Designing a minibinder for dynein regulation protein LC7

The target is dynein regulation protein LC7 from Nitrososphaerota.

Target sequence: MSEARNYQSICDQIHKLDPKIRFAGIINERGRLIEGGMKSGLTTFSSAKDDEMLFMELVLRVKMRQDFDTQLGKVKFAMALRDKVLEMSFPIDKHVLFVVSESDVDFGVIPKKIIQIIS

Starting binder sequence: PSEREIIEEGKKLLEKLREMGEEIVNNPNREEAQKILDEVVSRGLEAIATLHDIVDKTKDKKIKEEASKAADELFDAVEASQKGFMKVHIYKNR

Computed backbone of the complex, before any changes:
């Protein structure tokens, strides 16, 4: 069995990437947060139940996109720009790296830097 | 409600979600099928979150295993309904 990735180190590096990053966490195939999370000292936008439902929804969306991996190649990331936040999802192993930043981060730059960290 | 009652409600919901998944793929009306899917997702994810709370807090090994299994099966049913909807109402209608 190969050594598992150091998910804590990955989440830590992402939090240091830009002060506008609020959340960096690893979500497993069932929508459970297994490493990382909110930036230290910040509170969540939503209740724990709402966060779990959000995590399950994003995992389900990644799984649907991956149905086309044979035809289109592997998914590198997806993002949703909202009024208050930028949500970013990156497949990693069998999990999803979920990153949330303030909406005014440079969305042409930040996802590429994250891809380099998890490569 | 007790942990056991919540698990039993989850198992009953699982059967209902599977029936709704069948209706999604057999319904010729995309808008009606979409409404059914929305209900599958909403009810399914809410039940899973409740079962995960049991998994995290219970001291009973059998309850933990049963709640975890029910949550996994509900997740699979929700995923199957989404994929069925996409296959029938999105991919086939292109």
């Amino acid at each position: 069995m190969s050594e598992a990735r150091n998910y804590q180190s990955i989440c830590d590096q992402i939090h240091k990437l830009d002060p506008k990053i609020r959340f960096a966490g690893i979500i497993n195939e069932r929508g459970r947060l297994i490493e990382g999370g909110m930036k230290s000292g910040l509170t969540t936008f939503s209740s724990a139940k709402d966060d779990e439902m959000l995590f399950m929804e994003l995992v389900l969306r990644v799984k649907m996109r991956q149905d086309f991996d044979t035809q289109l190649g592997k998914v590198k990331f997806a993002m949703a720009l909202r009024d208050k936040v930028l949500e970013m999802s990156f497949p990693i192993d069998k999990h999803v790296l979920f990153v949330v930043s303030e909406s005014d981060v440079d969305f042409g730059v930040i996802p590429k830097k994250i891809i380099q960290i998890i490569s | 409600p007790s942990e056991r009652e919540i698990i039993e409600e989850g198992k009953k919901l699982l059967e209902k979600l599977r029936e709704m998944g069948e209706e999604i793929v057999n319904n010729p009306n995309r808008e009606e099928a979409q409404k059914i899917l929305d209900e599958v997702v909403s009810r399914g994810l809410e039940a899973i979150a409740t079962l995960h709370d049991i998994v995290d807090k219970t001291k009973d090994k059998k309850i933990k295993e049963e709640a975890s299994k029910a949550a996994d099966e509900l997740f699979d049913a929700v995923e199957a309904s989404q994929k069925g909807f996409m296959k029938v109402h999105i991919y086939k209608n292109r």

All structures and outcomes here are computed predictions, and none has been tested by experiment.

Each trial alters the parent, the best binder so far, which is initially the starting design. What happens if binder Ser42, grazing target Met53, changes to Val, and Asp56, salt-bridged to target Arg32, to Tyr? The modelled interaction gets weaker. Neither new residue keeps a steady contact, and losing the Arg32 bridge probably costs more than is gained by removing a negative charge near target Glu52.

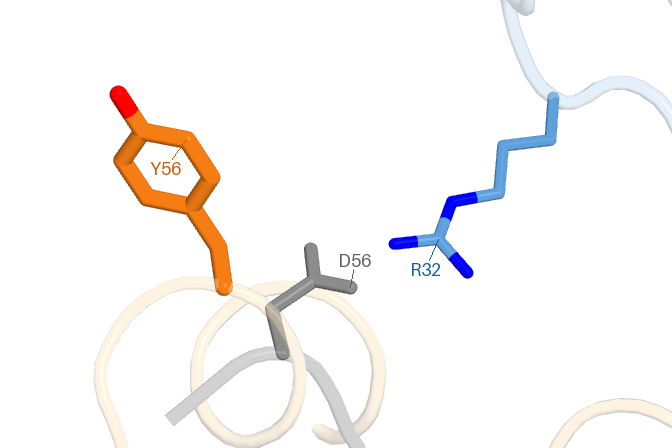
Binder Asp56 to Tyr beside target Arg32, with the old side chain gray, the new one orange and target residues blue. Each close-up shows one of several predicted models, with close polar atoms joined by dashes; the text counts only contacts that most of the models share.

How does the binder respond to Ile48 to Tyr, Phe75 to Tyr and Asp76 to Asn? Ile48 rests on target Met56, Phe75 lies against target Arg30, Met56 and Leu60, and Asp76 pairs with that arginine. The predicted effect is strongly negative, and no reliable binding arrangement emerges. Crowding around Met56 or the lost charge could be responsible.

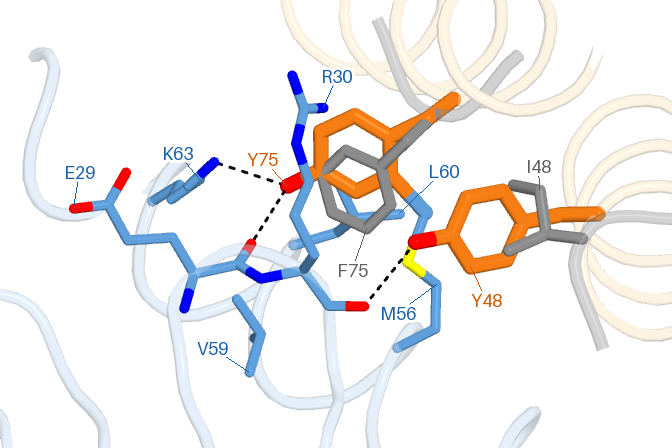
Binder Phe75 to Tyr and Ile48 to Tyr near target Arg30, Met56 and Leu60.

Suppose Phe75 to Tyr comes with Ile48 to Lys, at the contact with target Met56, and Glu79 to Lys, at a contact with target Leu60? This is predicted to destabilize the complex greatly, again leaving the binder's placement uncertain. Two charged amines and a hydroxyl may be hard to accommodate around these hydrophobic residues.

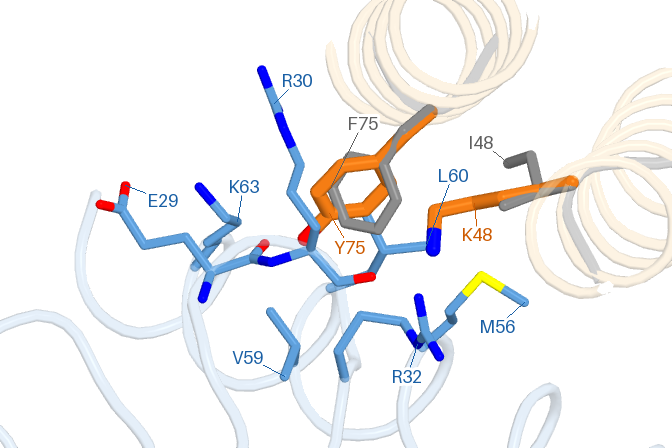
Binder Phe75 to Tyr and Ile48 to Lys, overlaid on the parent's pose near target Met56 and Leu60.

Binder Glu46 touches and salt-bridges target Lys49, Phe75 covers target Met56 and Leu60, and Met86 meets target Met64. What follows from Glu46 to Asp, Phe75 to Glu and Met86 to Glu? The variant is expected to be a far weaker binder and cannot be placed with confidence. Burying carboxylates against nonpolar side chains strips them of water, a likely penalty here.

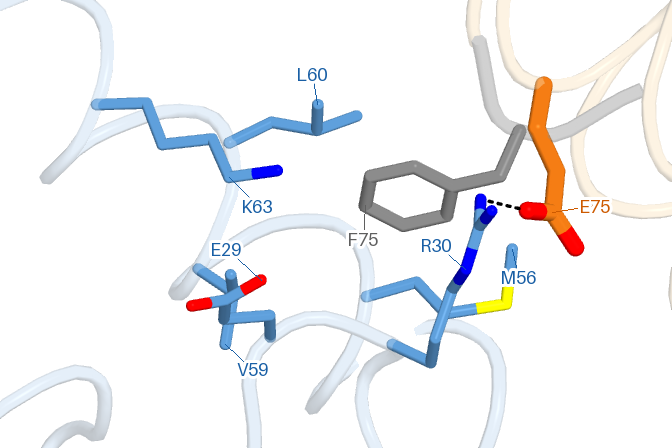
Binder Phe75 to Glu near target Arg30, Met56 and Leu60.

What about Ala49 to Val, Asp72 to Tyr and Glu79 to Met, where the old residues respectively touch target Lys49, salt-bridge target Arg30 and lean on target Leu60? The combination is predicted to be harmful. Val49 adds contacts with target Glu52 and Met53, Tyr72 hydrogen-bonds to Arg30, and Met79 extends to target Lys63. These gains apparently fail to repay the loss of two acidic groups and the Arg30 bridge.

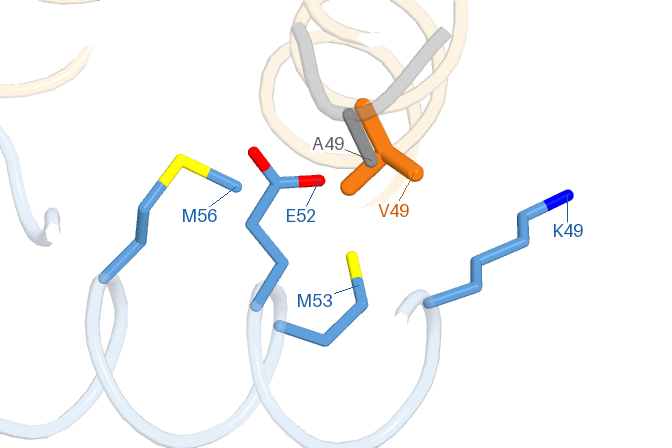
Binder Ala49 to Val among target Lys49, Glu52, Met53 and Met56.

Binder Ala49 sits against target Lys49, while Val78 only brushes target Leu60 near Phe75. How do Ala49 to Leu, Phe75 to Ala and Val78 to Ile fare? The modelled interaction gets much weaker, with no dependable docking. Removing the ring probably leaves a gap over target Met56 and Leu60 that larger residues elsewhere cannot fill.

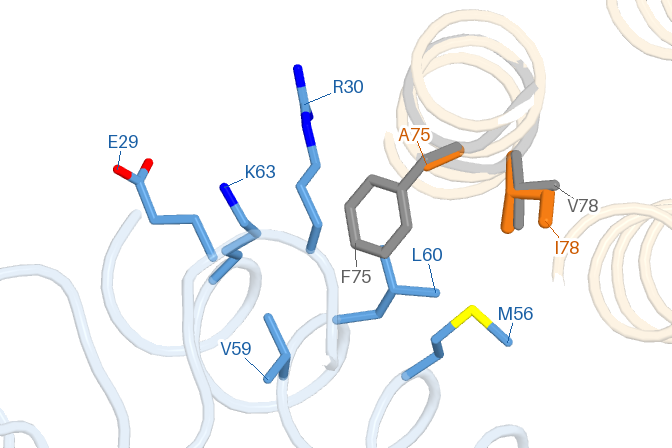
Binder Phe75 to Ala and Val78 to Ile, overlaid on the parent's pose near target Met56 and Leu60.

What comes of Glu46 to Met, Asp56 to Tyr and Gln82 to Asp, given that the original residues pair with target Lys49, pair with target Arg32 and lie on target Leu60? They are predicted to be very harmful, and the model settles on no trustworthy complex. Two salt bridges become impossible while a charge arrives beside a leucine, and any of these could contribute.

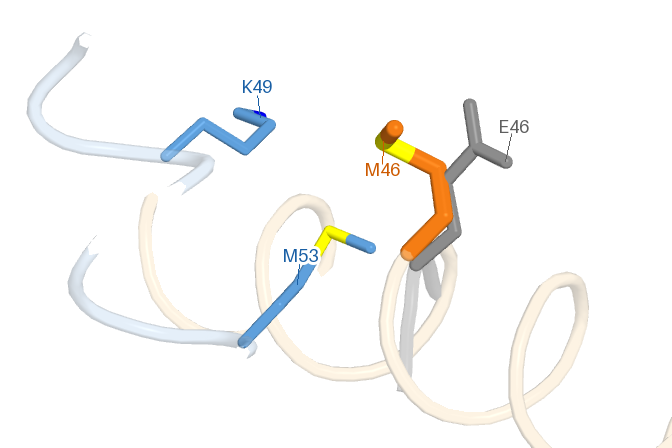
Binder Glu46 to Met beside target Lys49 and Met53.

Binder His52 touches target Arg32 and hydrogen-bonds to target Glu52. What if His52 to Gln joins Glu46 to Asp, at the bridge to target Lys49, and Glu79 to Gln, on target Leu60? The predicted effect is negative. Asp46 keeps the bridge and Gln79 stays on Leu60, but Gln52 retains only Arg32. The missing hydrogen bond is one plausible cause.

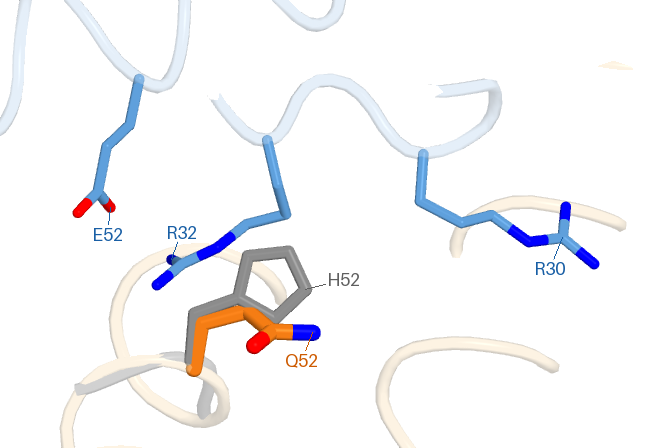
Binder His52 to Gln near target Arg30, Arg32 and Glu52.

Binder Gln82 lies on target Leu60, and Lys83 pairs with target Asp67. Where do Gln82 to Phe and Lys83 to Asn lead? A much weaker binder is expected. Phe82 reaches target Met64 as well as Leu60, but Asn83 hardly meets Asp67, and binder Asp72 loses target Arg30. The two broken salt bridges seem to outweigh the added hydrophobic contact.

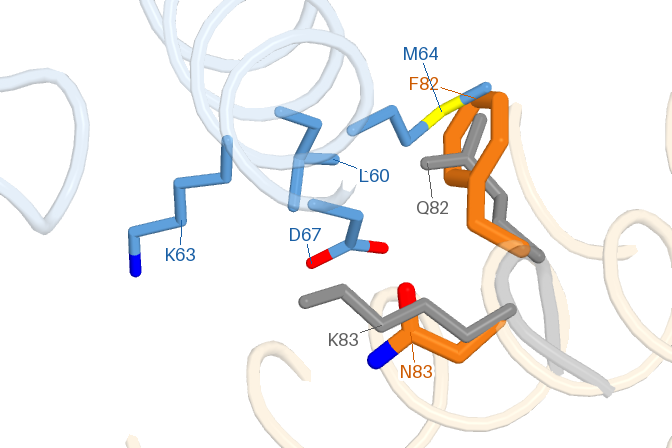
Binder Gln82 to Phe and Lys83 to Asn near target Leu60, Met64 and Asp67.

Both Glu79 and Gln82 of the binder touch target Leu60, so what do Glu79 to Arg and Gln82 to Met do? They are predicted to destabilize the complex. Met82 gains target Met64, but Arg79 brings positive charge close to target Lys63, where repulsion is likely. The bridges from binder Asp72 to target Arg30 and binder Lys83 to target Asp67 also disappear.

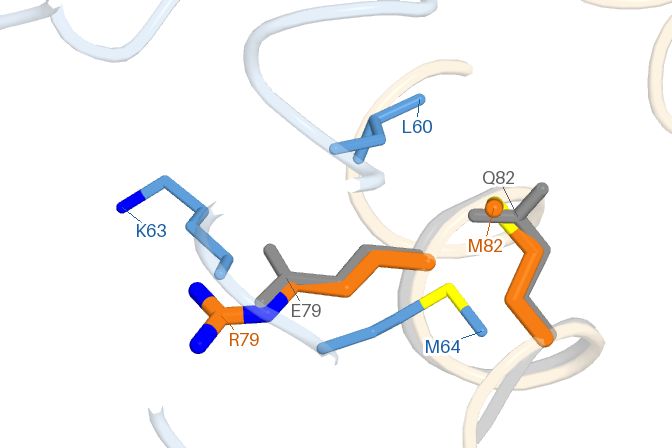
Binder Glu79 to Arg and Gln82 to Met beside target Leu60, Lys63 and Met64.

Consider Ala49 to His at target Lys49, Phe75 to Asn over target Met56 and Leu60, and Tyr91 to Ile against target Phe68. What is the result? The predicted effect is heavily negative. His49 adds a hydrogen bond to target Glu52 and Ile91 keeps Phe68, but Asn75 has no lasting contact, which points to the missing phenyl ring as the main problem.

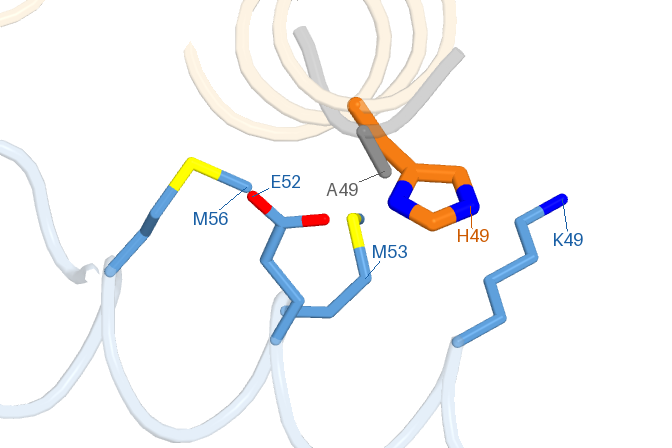
Binder Ala49 to His among target Lys49, Glu52, Met53 and Met56.

And if binder Asp72, the partner of target Arg30, changes to Gln, while Glu79, on target Leu60, changes to Ser? The modelled interaction gets far weaker. Gln72 touches Arg30 without a salt bridge, and Ser79 scarcely reaches Leu60 or target Lys63. Losing both acids near these basic residues, along with some packing, probably explains the drop.

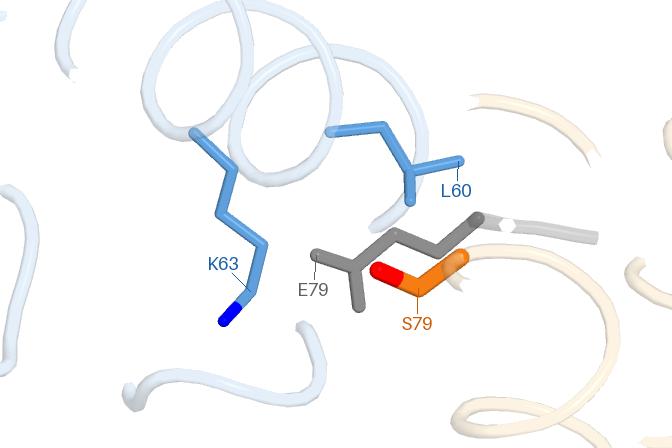
Binder Glu79 to Ser near target Leu60 and Lys63.

Binder Glu46, Asp72 and Glu79 contact target Lys49, Arg30 and Leu60, respectively. How does the complex take Glu46 to Arg, Asp72 to Val and Glu79 to Lys? It is predicted to be severely destabilized. Val72 and Lys79 still touch their partners, but Arg46 barely meets the target. Two salt bridges are gone, and the new positive charges likely suit the neighborhoods of Lys49 and target Lys63 poorly.

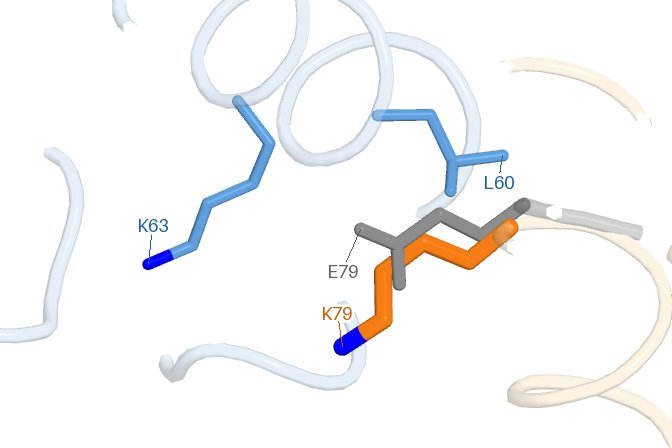
Binder Glu79 to Lys near target Leu60 and Lys63.

What is the effect of Glu46 to Gln, at the bridge to target Lys49, together with Tyr91 to Arg, at the contact with target Phe68? The pair is predicted to be harmless but no improvement, so the parent stays. Gln46 moves onto target Met53. Arg91 forms a salt bridge and a backbone hydrogen bond with target Asp67, while binder Lys83 loses its own bridge there. Gains and losses appear to cancel.

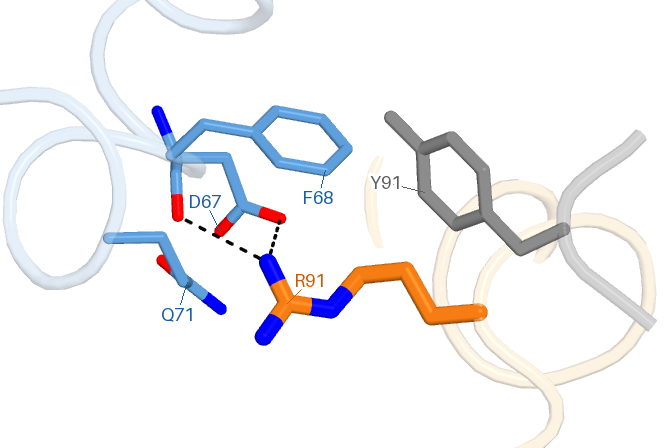
Binder Tyr91 to Arg near target Asp67, Phe68 and Gln71.

Binder Ile48 rests on target Met56 and Tyr91 on target Phe68. What do Ile48 to Leu and Tyr91 to Trp bring? The variant is expected to be a weaker binder. Both contacts survive and Trp91 adds target Asp67, although binder His52 packs less against target Glu52. The contacts offer no clear explanation.

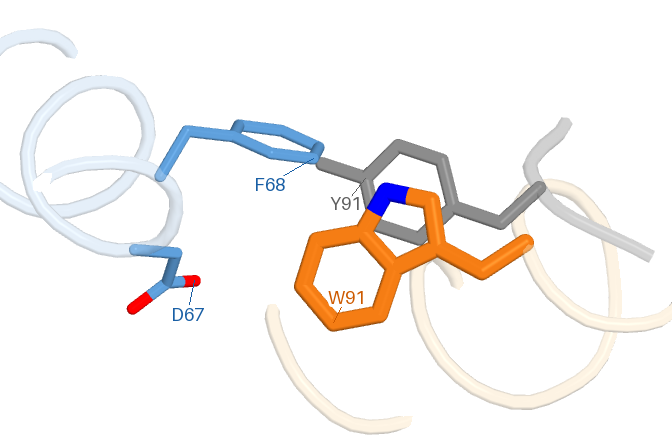
Binder Tyr91 to Trp beside target Asp67 and Phe68.

Binder Leu45 spans target Met53, Met56 and Glu57, Phe75 covers target Arg30, Met56 and Leu60, and Tyr91 meets target Phe68. What happens with Leu45 to Ala, Phe75 to Ile and Tyr91 to Gln? The set is predicted to be highly harmful. The binder shifts, Ala45 loses Met53, Ile75 holds only Leu60, and Gln91 just skims Phe68. The smaller side chains probably cover too little hydrophobic surface to hold the original position.

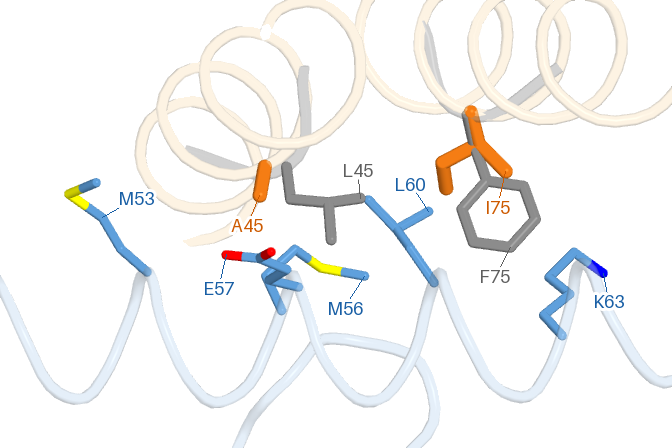
Binder Phe75 to Ile and Leu45 to Ala near target Met53, Met56 and Leu60, with the parent overlaid on the variant's pose.

How about Ile48 to Val, on target Met56, with Lys83 to Arg, at the bridge to target Asp67? The modelled interaction gets stronger, and this variant becomes the parent. Val48 keeps Met56, while Arg83 preserves the bridge and packs against both Asp67 and target Met64, although binder Met86 loosens from Met64. Arginine's broader reach may help, but the two substitutions cannot be credited separately.

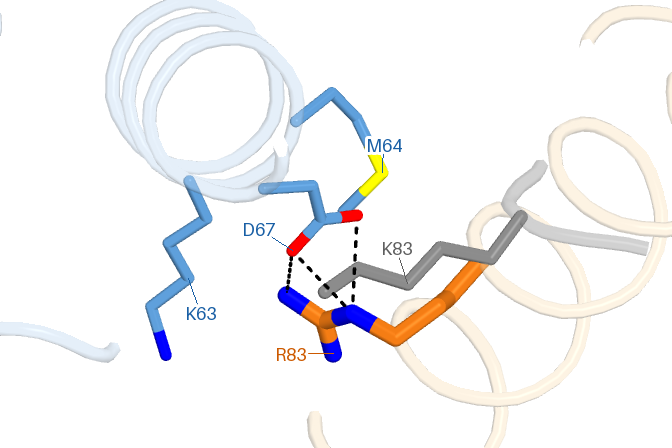
Binder Lys83 to Arg beside target Lys63, Met64 and Asp67.

In this parent, binder Asp56, Glu79 and Arg83 form salt bridges with target Arg32, Lys63 and Asp67, respectively. What follows from Asp56 to Thr, Glu79 to Gln and Arg83 to Ile? The predicted effect is negative. Thr56 makes no steady contact, Gln79 touches target Leu60 and Lys63, and Ile83 touches only Lys63. The remaining packing seems unable to replace three charge pairs.

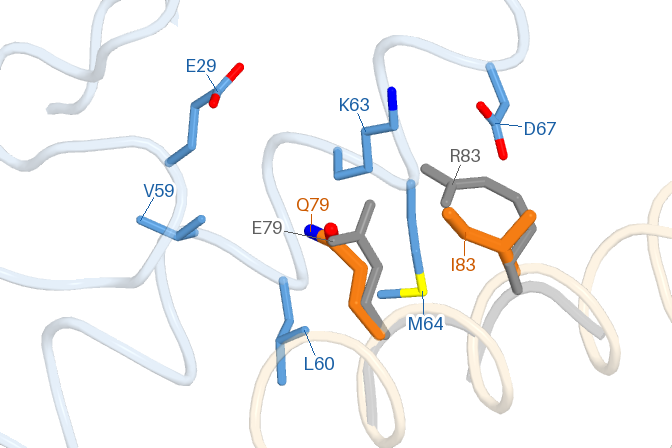
Binder Glu79 to Gln and Arg83 to Ile near target Leu60, Lys63, Met64 and Asp67.

Binder Val41 and Thr50 have no regular partner, and Met86 now only grazes target Met64. What do Val41 to Lys, Thr50 to Asp and Met86 to Leu change? They are predicted to stabilize the complex, and all are kept. Lys41 forms a salt bridge with target Glu57, Asp50 forms one with target Lys49, and Leu86 settles against Met64. Each could contribute, since the new contacts come without sacrificing an existing bridge.

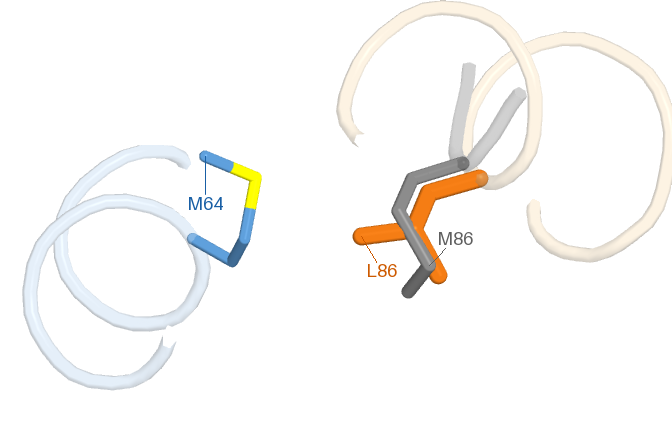
Binder Met86 to Leu beside target Met64.

The best design overall carries Val41 to Lys, Ile48 to Val, Thr50 to Asp, Lys83 to Arg and Met86 to Leu. It has a confidently modelled interface and is expected to be a much stronger binder than the starting design.

Final binder sequence: PSEREIIEEGKKLLEKLREMGEEIVNNPNREEAQKILDEVKSRGLEAVADLHDIVDKTKDKKIKEEASKAADELFDAVEASQRGFLKVHIYKNR

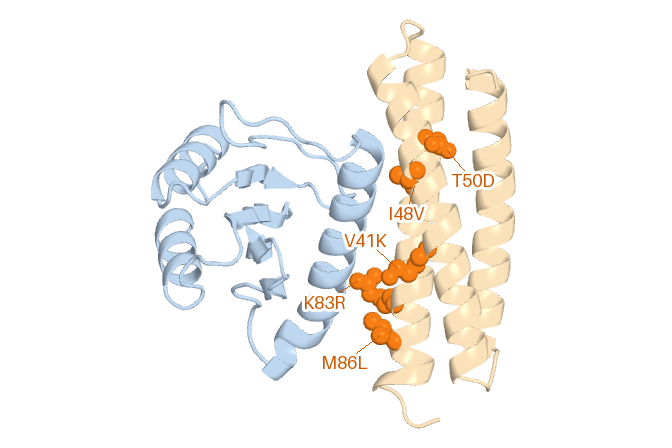
The whole final complex, with the target pale blue, the binder pale orange and side chains that differ from the start as orange spheres.

Against this target, the predictions favor two binder helices that cover a hydrophobic strip and match the charges around it. Binder Leu45, Val48 and Phe75 together cover target Met53, Met56 and Leu60, while Gln82 and Leu86 meet target Met64 and Tyr91 meets target Phe68. Phenylalanine looks especially important at position 75: every variant replacing it is predicted to be far weaker, although each also carries other substitutions.

Around the strip, the predictions favor acidic binder residues at 46 and 50 for target Lys49, at 56 for target Arg32, at 72 and 76 for target Arg30, and at 79 for target Lys63. Basic residues suit position 41, facing target Glu57, and position 83, facing target Asp67, while binder His52 supplies a hydrogen bond to target Glu52. They disfavor shrinking the main hydrophobic side chains, burying charges against the strip, placing positive charge at 79, and giving up salt bridges merely for extra packing.